Side-chain requirements of a nanobody designed against a phage tail assembly protein

A largely helical protein surface that mixes apolar, polar and charged groups poses a problem of balance, because a binder must cover the apolar patches without stripping neighbouring polar groups of their hydrogen-bonding partners. The site considered here, on a phage tail assembly protein or possibly one domain of it, was such a surface. All structures and binding effects described below were inferred by computation, and none was measured.

The target sequence was: MAEIERVKIIPLTVPLEDVTQKTRYEQLELKAPTLSQAEQFYEKQAASTSLAAMRLLIALVSGTRESVLQPMDFIDFRKCEEYLLGFLTWKP

The starting nanobody, of 115 residues, was: QLQLVESGGGLVQAGGSMRLSCAASRNTVLDVMGWHRQAPGKQRELVAKIARFATYYADSVKGRFTISRDNTKNTVYLQMNSLKVEDTAVYYCAAEDFKTYETYWGQGTQVTVSS

In silico complex, binder last:
């Protein structure tokens, strides 16, 4: 039985900046997606691209704005993706 | 290596219906499956996509075409109703691997709508 943490802290190798809110992120806190957030992921994936859908999901579950995530280091993105794919590919 | 085999194409009268099938060589429930089409002299265009819990349709086919899948048979379908001459094209099944984002294509099946 696979265990998936309901909250995951992802340290960022390249910090992110929200200039508007004057906030610097040295880590992201990701929460297990709600049903509504997962539905938004799949709708975006069908209507656009899988990468755009995953960026949206990261924003939703971390409480950050998508614009703040745009310059995210791709390795940091892949770490977030790995955690979230655990929920999306979960098999009981 | 994912393999996709389309079937169900052929000749149909305008206003008629046709169902395309695409059999996959493995389970694709987590992948994004879709149908594209290419008419002679035109670019290939997206017709419909199905993700695990969502679908998308091009405006030109909304209300007439329905994408669906049967995960027990590893098969995706395109039900095409109220066909028009402009729907004439080669229809390709496509799959995007959910882990690698790599897209795999079938060899295509011809759909011809005559007036």

Residues were numbered sequentially along each chain, without an antibody numbering scheme. Each design was made by editing the best nanobody so far, termed the parent.

Taken alone, the V32H edit in CDR1 was predicted to make the nanobody bind less tightly than the parent. Neither this design nor the starting sequence could be placed reliably on the target, so no contact explained the loss. Valine was retained.

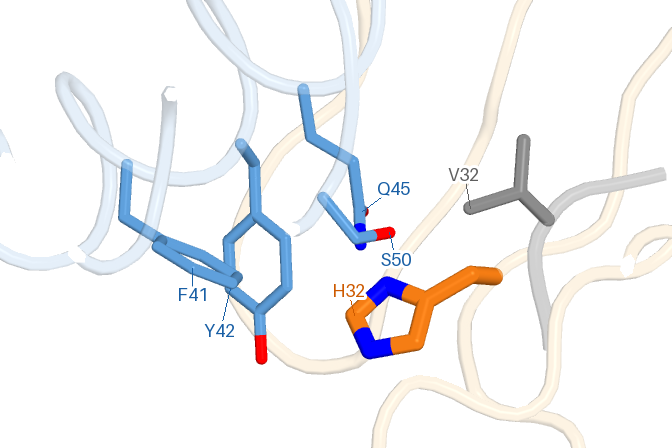
The V32H edit with target F41, Y42, Q45 and S50, showing the old side chain in gray, the new one in orange and the target residues in blue. Dashes in these pictures mark polar contacts in a single prediction; only those that persist from model to model count as bonds in the text.

After T55I in CDR2, the binder showed approximate parity with the parent in computed affinity. The isoleucine only grazed target A46, which suggested that its added hydrocarbon found little surface to cover. The starting sequence, with its uncertain placement, remained the parent.

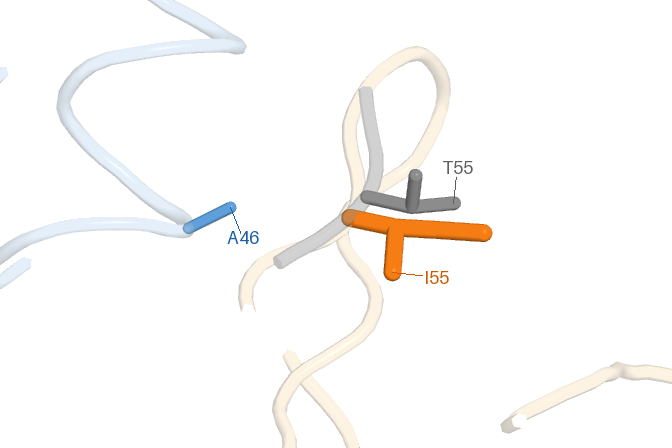
The T55I edit beside target A46.

Under the paired edits T55A and Y56N, the modelled interaction with the target was favoured. The parent offered no reliable contacts for comparison, but binder A55 now brushed target A46, while binder N56 rested against target A46 and A47. A compact asparagine may have suited these small alanines better than a bulky tyrosine, although the edits were not separated. Both were carried forward.

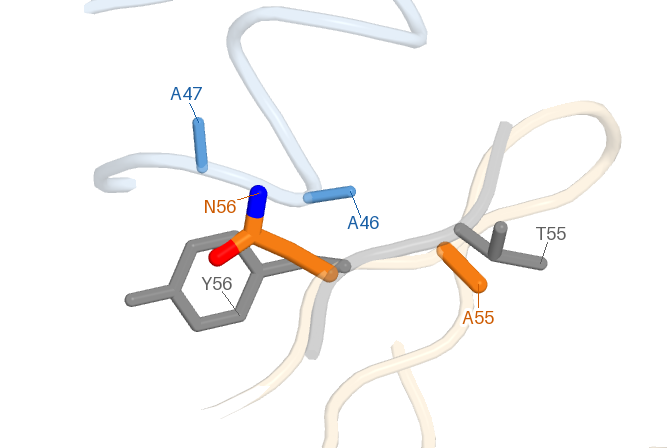
The T55A and Y56N edits with target A46 and A47.

Relative to this parent, Y101H in CDR3 did not appreciably alter the predicted association. The tyrosine had lain against target S50, L51 and E81 and hydrogen-bonded to E81. Histidine preserved that bond and the L51 contact, and the backbone of binder K99 gained a hydrogen bond to target R78. Either ring could apparently present a donor to the glutamate. The parent kept its tyrosine.

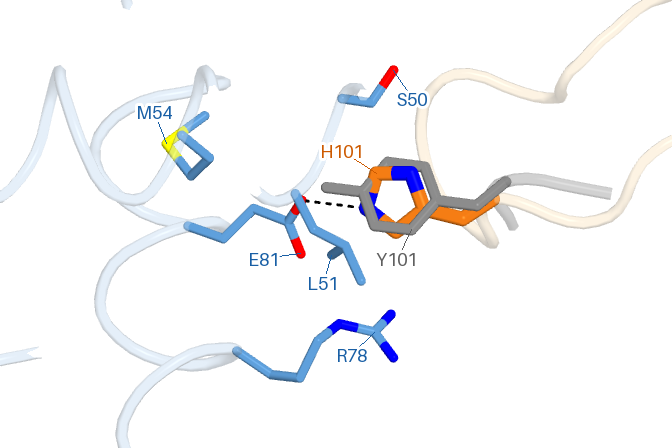
The Y101H edit with target S50, L51, M54, R78 and E81.

Introducing F53Y in CDR2 raised predicted binding. Both rings lay against target Y42, and the new hydroxyl had no identified hydrogen-bonding partner, so the contacts did not account for the gain. A polar tip may simply have been better suited to a partly solvated ring. The edit was adopted.

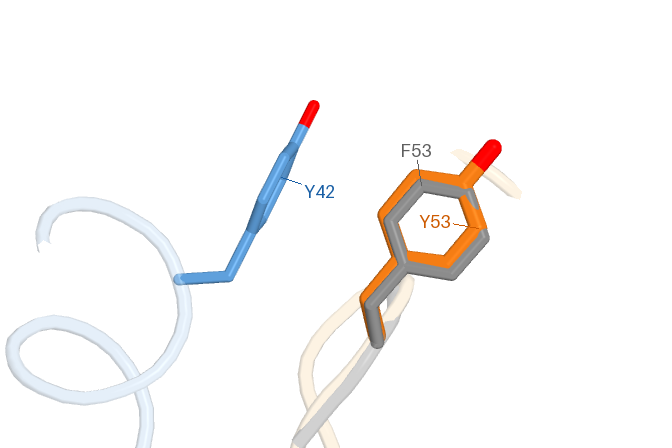
The F53Y edit beside target Y42.

On its own, V32A gave a design expected to bind more tightly than the parent. Alanine maintained the valine's contact with target Q45. Elsewhere, binder A51 came against target A46, and binder E96 met target S50 and hydrogen-bonded to its backbone. The smaller side chain perhaps allowed a closer approach, consistent with the poorer result for the larger histidine. This design became the parent.

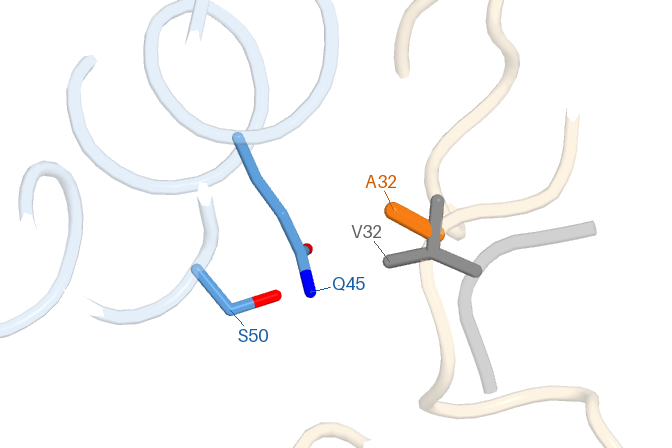
The V32A edit with target Q45 and S50.

After Y53I and T100Y, the binder showed a large loss in predicted affinity. Binder I53 still touched target Y42 and also reached target E39, while binder R52 gained a hydrogen bond to target Y42. In CDR3, T100 had skimmed target R78, whereas its replacement found no lasting partner. Exchanging an aromatic ring for a branched aliphatic group may have been costly, but the effect of T100Y could not be separated. Neither edit was kept.

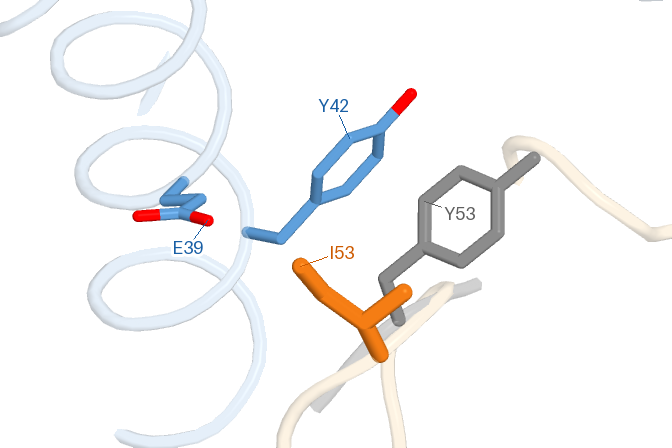
The Y53I edit with target E39 and Y42.

Under D97P and F98L in CDR3, the computed interaction was essentially unaffected. Position 97 made no persistent target contact with either residue. Binder F98 had touched target L85, and leucine kept that contact while adding target F41 and M54; binder K99 also reached target L85. The wider apolar contact brought no evident net benefit, and the parent was unchanged.

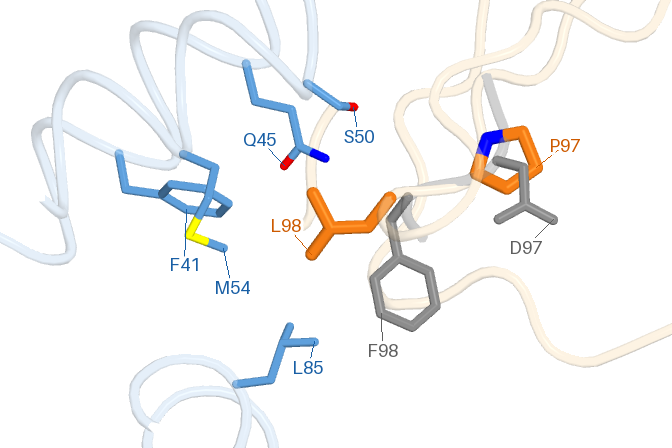
The D97P and F98L edits with target F41, Q45, S50, M54 and L85.

Relative to the parent, R52Y and A54V in CDR2 weakened the modelled association. Tyrosine preserved the arginine's contact with target Y42 but lacked its hydrogen bond to the backbone of target L88. Valine, like alanine, lay against target Y42 and E43. Binder K49 gained a hydrogen bond to the backbone of target Q45, and binder F98 reached target S50 and M54, evidently without compensating. Either loss of the long arginine donor or crowding by valine could have been responsible, and both edits were discarded.

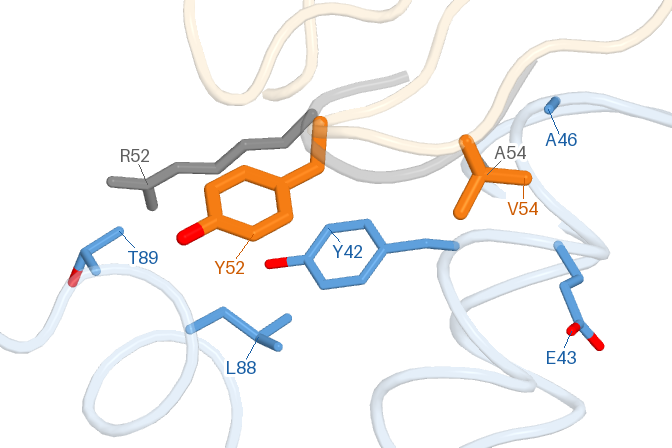
The R52Y and A54V edits with target Y42, E43, A46, L88 and T89.

Introducing L30M in CDR1 together with Y53P greatly lowered predicted binding. In the parent, L30 had rested on target T89 and Y53 on target Y42, but the new design had no dependable placement. Proline removed an aromatic ring and a backbone amide hydrogen and might have distorted CDR2, although a contribution from methionine could not be excluded. The parent was retained.

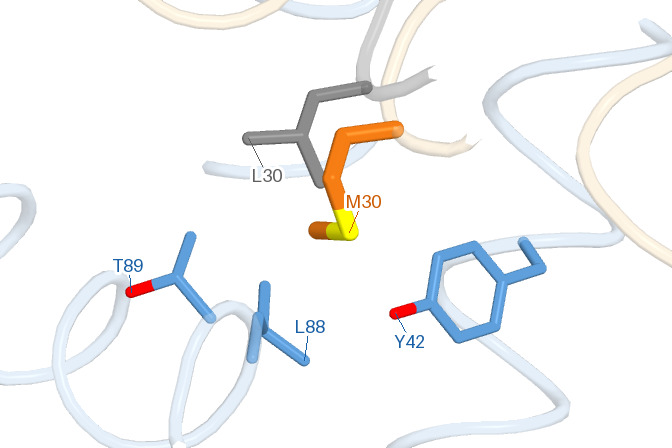
The L30M edit with target Y42, L88 and T89.

Taken together, T28I, A32V and Y57E gave a design predicted to bind more tightly than the parent. Neither position 28 in CDR1 nor position 57 in CDR2 held a stable target contact before or after editing. The restored valine still touched target Q45, while the contacts of binder A51 with target A46 and binder E96 with target S50 that had accompanied alanine were lost. The contacts therefore left the gain unexplained, and it did not establish valine as preferable to alanine. All three edits were carried forward.

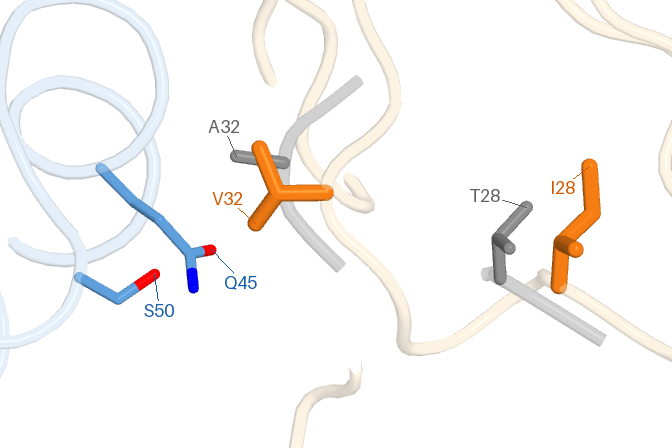
The T28I and A32V edits with target Q45 and S50.

After F98L, now made alone, the binder remained near parity with the parent in expected affinity. In this parent the phenylalanine lay against target T89, whereas leucine met target L85, and binder K49 gained a hydrogen bond to the backbone of target Q45. One apolar side chain seemed able to stand in for the other. The edit was not adopted.

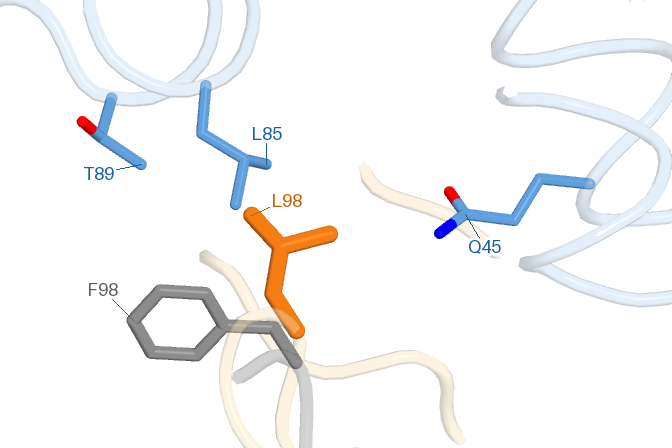
The F98L edit with target Q45, L85 and T89.

Under Y53R, F98M and Y101I, the predicted interaction was strongly disfavoured. The parent's rings had engaged target Y42 from position 53, target T89 from position 98, and target S50, L51 and E81 from position 101. Without them, no reliable arrangement of the complex emerged. Removing aromatic surface from both CDR2 and CDR3, along with the donor to target E81, plausibly cost too much, though no single edit could be blamed. The design was set aside.

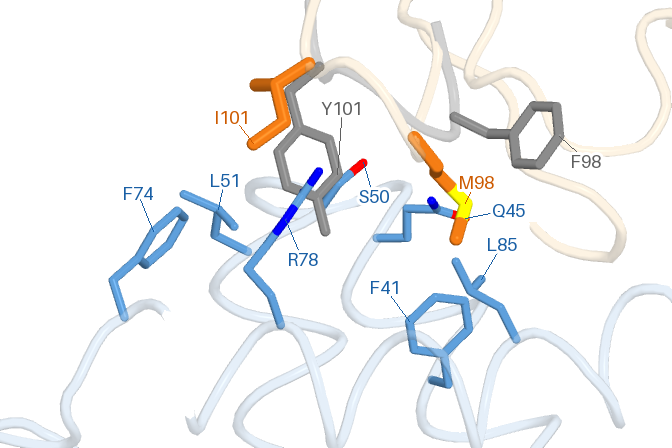
The F98M and Y101I edits with target F41, Q45, S50, L51, F74, R78 and L85.

Relative to the parent, T100S left the computed association about the same. Neither threonine nor serine at this CDR3 position touched the target consistently, so the deleted methyl group probably had little role in the interface. Threonine was retained.

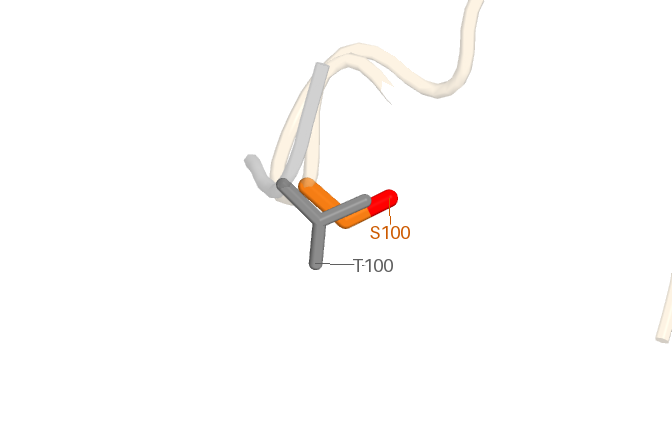
The T100S edit, with no target residue near enough to be drawn.

Introducing A51E, Y53F and A54V in CDR2 sharply lowered modelled binding. Binder A51 had lain against target Q45, binder Y53 against target Y42, and binder A54 against target Y42 and E43; the edited nanobody could not be positioned with confidence. The design reversed the favourable F53Y edit and enlarged both alanines, which may have crowded the helix or buried a charge. Their individual effects were unresolved, and none was kept.

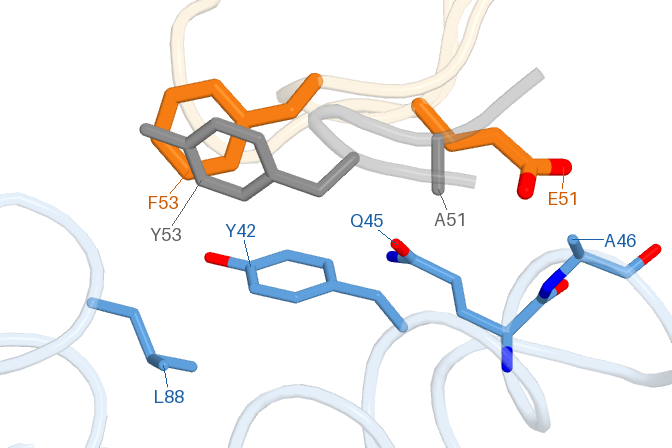
The A51E and Y53F edits with target Y42, Q45, A46 and L88.

Taken alone, K99F in CDR3 gave a design expected to bind about as tightly as the parent. The lysine had hydrogen-bonded through its backbone to target R78. Phenylalanine instead rested on target T89, while binder F98 gained contact with target L85 and L88. New apolar packing may have offset the lost polar contact, and the parent stood.

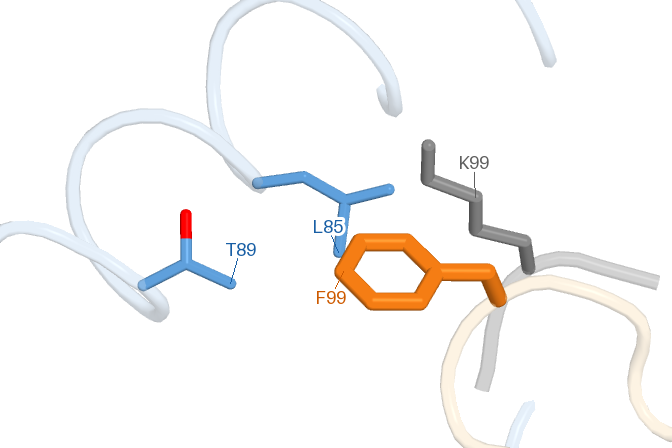
The K99F edit with target L85 and T89.

The best design overall carried T28I, F53Y, T55A, Y56N and Y57E, with position 32 returned to valine. Its predicted binding was far better than that of the starting nanobody, although the interface was modelled with only moderate confidence.

Its sequence was: QLQLVESGGGLVQAGGSMRLSCAASRNIVLDVMGWHRQAPGKQRELVAKIARYAANEADSVKGRFTISRDNTKNTVYLQMNSLKVEDTAVYYCAAEDFKTYETYWGQGTQVTVSS

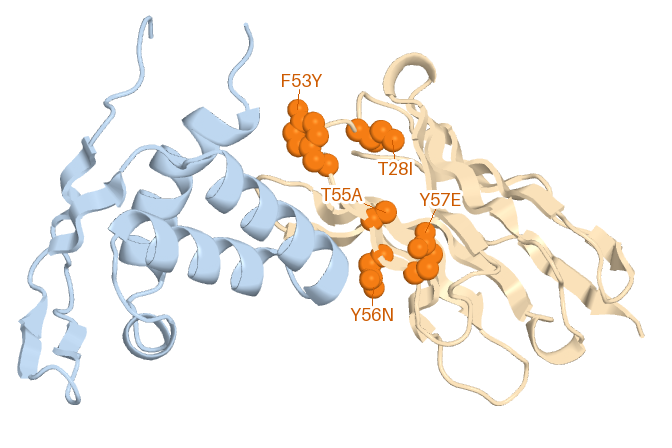
The whole final complex, with the target in pale blue, the binder in pale orange and the side chains that differ from the start as orange spheres.

The predictions favoured a binder whose CDR2 lay along the target helix around Y42 to A47. Tyrosine was preferred at binder position 53, against target Y42. Beside it, binder R52 touched the same ring and hydrogen-bonded to the backbone of target L88. Compact residues appeared to suit the surrounding positions, with binder A51 on target Q45, A54 on target Y42 and E43, and N56 on target A46 and A47, while binder K49 bonded to the backbone of target S48. In CDR1, L30 covered target T89, and a small apolar residue at position 32 faced target Q45.

In CDR3, the models favoured a ring able to donate a hydrogen bond from position 101 to target E81, and accepted phenylalanine or leucine at position 98. Binder E96 supplied a hydrogen bond to target S50, and the backbone of binder K99 an apparently replaceable one to target R78. The predictions argued against histidine at position 32 and, on the evidence of combined edits only, against non-aromatic residues at 53, replacement of R52 and enlargement of A51 or A54.